# Designing a minibinder against a DUF2635 protein

The target was a DUF2635 domain-containing protein from Enterobacterales.

Target sequence: MFVKPKDGLSVRDPVKGSPLPAEGAEVPNTIFWRRRLSDGDVSITEKPVTPLVATVKSTTEKNEGGTE

Starting minibinder: GNGPSLSSKEVERFLKKMKEYLKKELPRFIKDPDYYKDAKENPEEYLITIAAETGFEPGAVEKMSPEQKKFFIEQMNKIFKKFEDEYPDVLKNQ

Nothing here was measured: all structures and outcomes are computed predictions.

1. The first variant was Y21E/R28G/N42I/E45Q. The binder's Y21 had hydrogen-bonded to target R35, R28 and E45 had formed salt bridges with target D39 and R34, and N42 had grazed target I31. Predicted affinity decreased, so the starting sequence remained the working design. No reliable pose emerged, perhaps because several polar links were removed together.

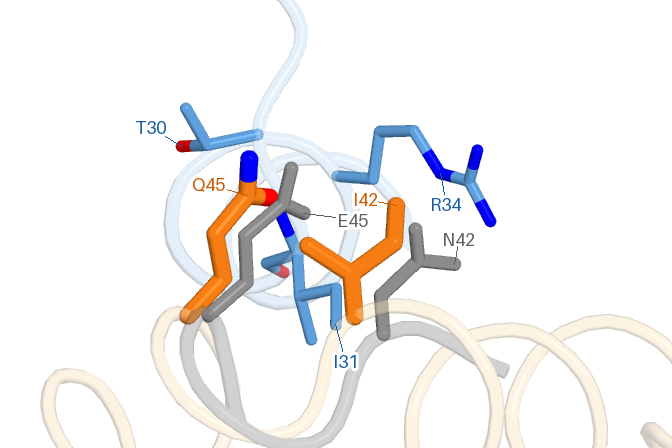
E45Q and N42I beside target T30, I31 and R34, with old side chains gray, new ones orange and target residues blue. Each close-up shows one of several predicted models, with close polar atoms joined by dashes; the text follows the consensus of the predictions, so the two can differ.

2. In R28K/T49E/P58E/F71Y, the old R28 had paired with target D39, T49 had touched target F32, P58 had rested on target G17, and F71 had made no lasting contact. The calculation disfavored the set and left its placement uncertain. A charge beside the target's hydrophobic F32 was one plausible cause.

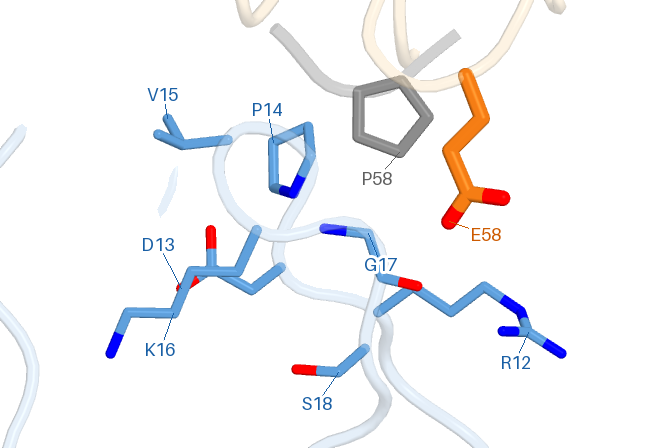
P58E next to the target stretch from R12 to S18.

3. N42S shortened a binder loop residue that only brushed target I31. The swap was predicted to be neutral and was not kept. Serine made the same glancing contact, suggesting that the amide had contributed little.

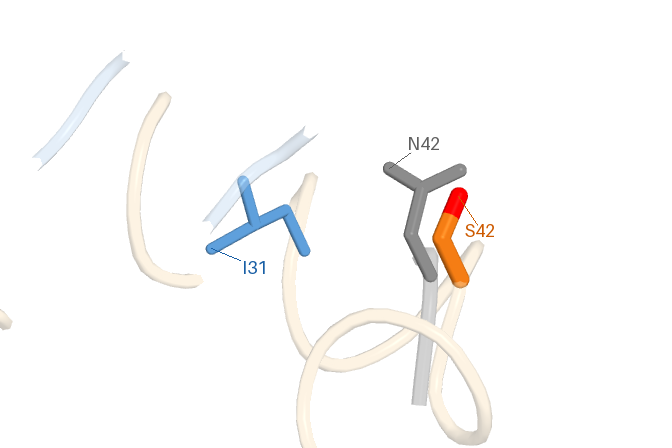
N42S near target I31.

4. Y21F/T49V removed two binder hydroxyls. Y21 had hydrogen-bonded to target R35, while T49 had lain against target F32 and hydrogen-bonded to its backbone. The pair was predicted to improve binding and became the working design. F21 now leaned on target R35, V49 touched target I31 and F32, and binder E53 gained packing and a salt bridge with R35. Valine, shaped like threonine but nonpolar, probably suited the hydrophobic patch, though neither swap was tested alone.

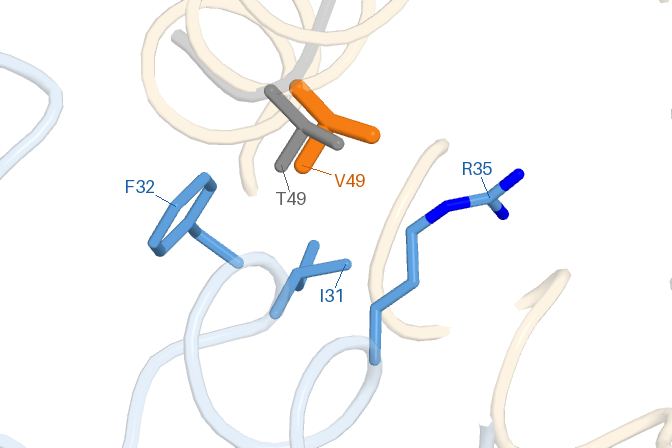
T49V with target I31, F32 and R35.

5. V49R replaced the valine sitting against target I31 and F32. Predicted affinity decreased sharply, and valine stayed. The complex could not be modelled with confidence, most likely because a long, charged side chain fitted poorly against this nonpolar surface.

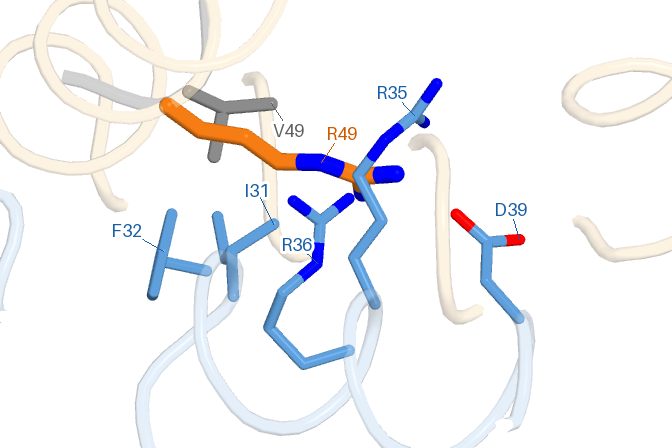
V49R laid onto the earlier design's pose, with target I31, F32, R35, R36 and D39.

6. Next came A39F/E53Y/P58R/E62G. On the binder, A39 had skimmed target I31, E53 had paired with target R35 and R36, and P58 and E62 had touched target G17 and V15. The variant was strongly disfavored by the calculation and had no dependable pose. Losing the salt bridges may have mattered, but the other swaps could also have been responsible.

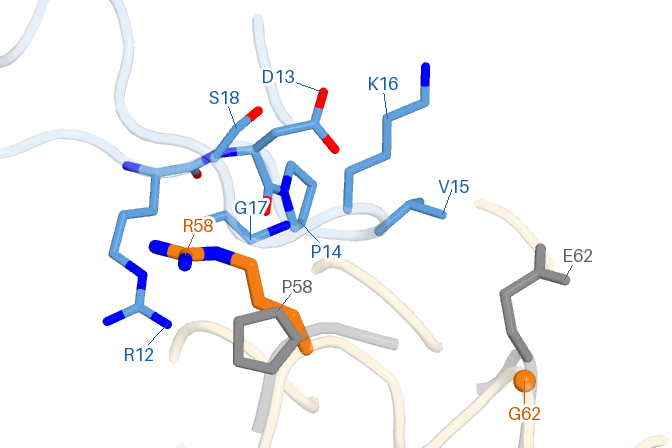
P58R and E62G overlaid on the earlier pose, alongside target R12 through S18.

7. E62Q removed the charge from a binder loop residue resting on target V15. Predicted affinity increased, and the swap joined the working design. Glutamine kept the same contact, so a reasonable inference is that a neutral side chain of similar size sat more comfortably against the hydrophobic valine.

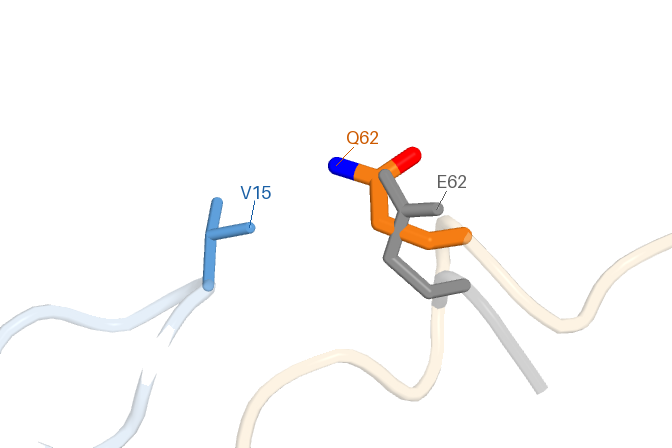
E62Q beside target V15.

8. D38E/E41Q altered the binder's second helix, where D38 had touched target I31 and paired with target R34, and E41 had lacked a regular partner. The swaps were predicted to impair binding and were dropped. E38 retained both interactions, but binder Q62 lost touch with target V15. The longer acid may have shifted the fit, although the local contacts offered no clear explanation.

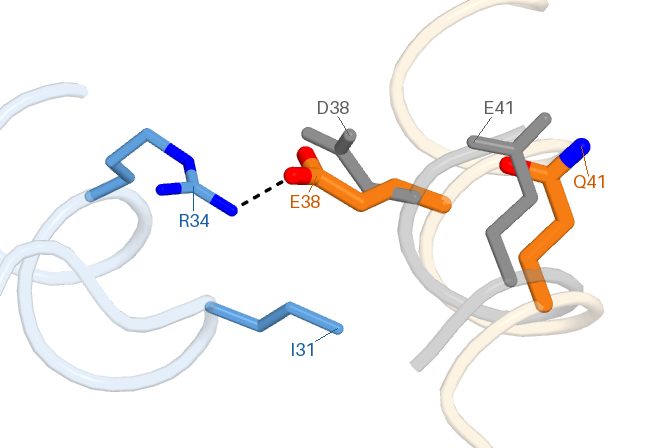
D38E and E41Q with target I31 and R34.

9. E25L/E53R changed two binder acids: E25 had formed a salt bridge with target R35, and E53 with target R35 and R36. The combination was predicted to be highly deleterious, and no trustworthy complex resulted. It probably deprived the target's arginines of their partners while placing another positive charge beside them.

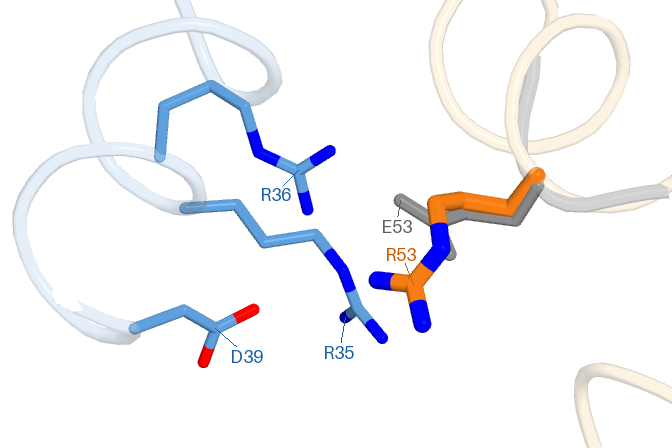
E53R superimposed on the earlier pose, near target R35, R36 and D39.

10. I30V trimmed a residue in the binder's first helix that made no consistent contact with the target. Predicted affinity was essentially unchanged, and isoleucine stayed. Valine was equally uninvolved, and although binder R28 stopped leaning on target R35, that apparently cost little.

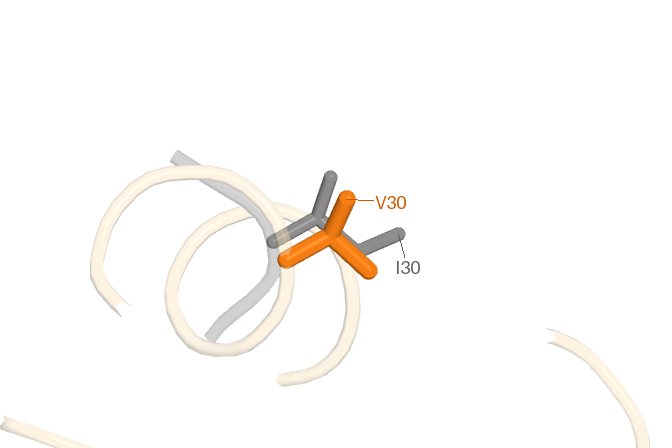
I30V, with no target residue near enough to draw.

11. D38A/G59M involved two separate sites. Binder D38 had engaged target I31 and R34, while G59 had made backbone-to-backbone hydrogen bonds with target P14 and V15. The pair was predicted to impair binding severely, leaving the pose unresolved. Alanine could not form the salt bridge, and methionine may have distorted a loop that relied on glycine's flexibility. Either could have accounted for the result.

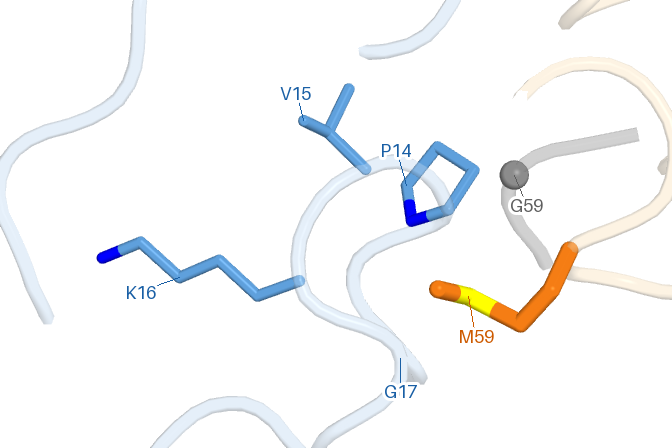
G59M by target P14, V15, K16 and G17.

12. E25F/Y35E exchanged acidic and aromatic character between two binder positions. E25 had paired with target R35, and binder Y35 had hydrogen-bonded to that arginine and touched target I31. The calculation disfavored the variant. F25 lay against target R35 and binder E35 formed a salt bridge with it, but the tyrosine's contact with I31 vanished, as did binder E53's packing against R35. The arrangement of groups around the arginine seemed to matter, beyond their total charge.

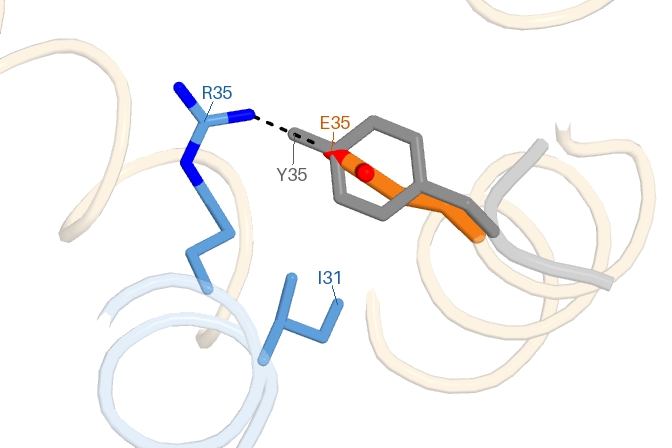
The binder's Y35E swap with target I31 and R35.

13. Before R28Q/V49W/E53Q/Q62W, binder R28 had paired with target D39, V49 had nestled against target I31, F32 and R35, E53 had bridged target R35 and R36, and Q62 had touched target V15. Predicted affinity decreased steeply, with no credible placement of the binder. Lost salt bridges and crowding by tryptophan were both plausible causes.

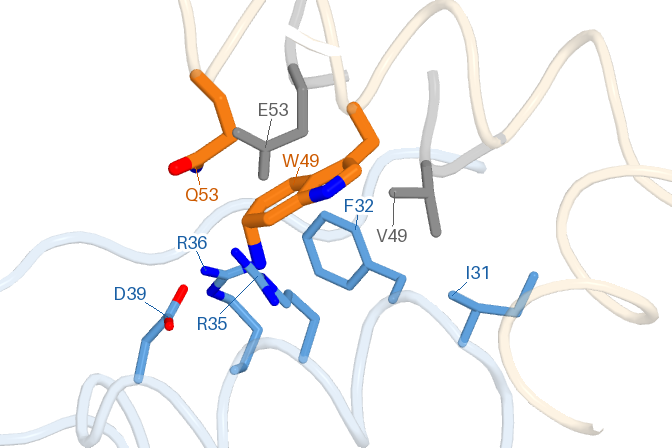
V49W and E53Q among target I31, F32, R35, R36 and D39.

14. In L6I/E20A/I48V/E53D, binder L6 and E20 had made no stable target contacts, I48 had rested on target P14, and E53 had engaged target R35 and R36. This variant was favored by the calculation and became the working design. V48 still touched P14, and D53 kept the salt bridges, though neither it nor binder R28 now packed against target R35. Shorter side chains may have fitted more neatly, but no single swap could be credited.

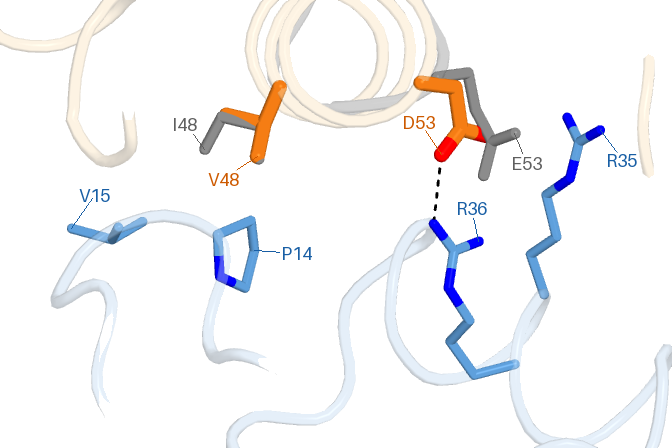
E53D and I48V with target P14, V15, R35 and R36.

15. P4M/N42F changed two binder loop residues, of which P4 had no steady partner and N42 only grazed target I31. The pair was predicted to be beneficial and was carried forward. M4 found no lasting contact and F42 still met I31 only lightly, so the contacts did not explain the gain.

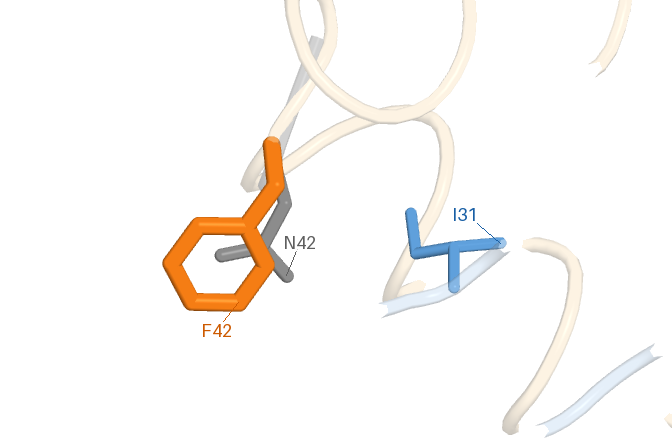
N42F close to target I31.

16. Q75E/K82R altered the binder's fourth helix at positions without persistent target contacts. Predicted affinity decreased, and the working design was retained. Neither new residue engaged the target, while target R35 gained packing from binder V49 and lost it from binder Y35. Any effect was presumably indirect, and its cause remained unclear.

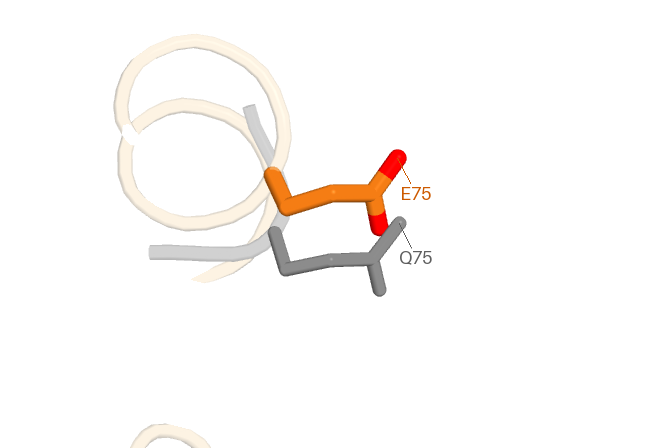
Q75E, with no target residue within drawing distance.

The best design overall came from variant 15 and carried P4M/L6I/E20A/Y21F/N42F/I48V/T49V/E53D/E62Q. The calculation favored it over the start by a large margin and modelled its interface confidently.

Final sequence: GNGMSISSKEVERFLKKMKAFLKKELPRFIKDPDYYKDAKEFPEEYLVVIAADTGFEPGAVQKMSPEQKKFFIEQMNKIFKKFEDEYPDVLKNQ

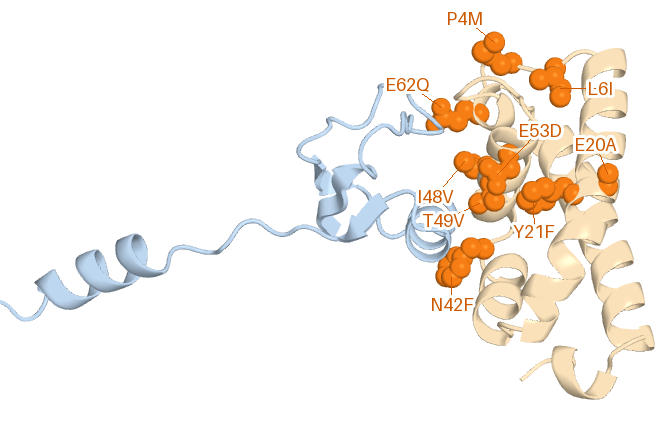
The whole final complex, with the target pale blue, the binder pale orange and side chains that differ from the start as orange spheres.

Against this target, the predictions favor acids facing its arginines: binder D38 for target R34, E25 for target R35, and D53 for target R35 and R36. The binder's Y35 adds a hydrogen bond to R35, and its R28 pairs with target D39. The target's I31 and F32 appear to prefer nonpolar cover, supplied by a compact valine at binder position 49 with help from Y46 and A52, while binder E45 hydrogen-bonds to the backbone of I31. Along the target's P14 to G17 loop, the favored binder offers V48 and P58 for packing, G59 for backbone hydrogen bonds, and a neutral glutamine at 62.

The clearest thing to avoid, according to the predictions, is arginine at binder position 49. Other charged or bulky residues there, loss of the acids at 25, 38 or 53, and replacement of P58 or G59 were also disfavored, though only in combination with other swaps.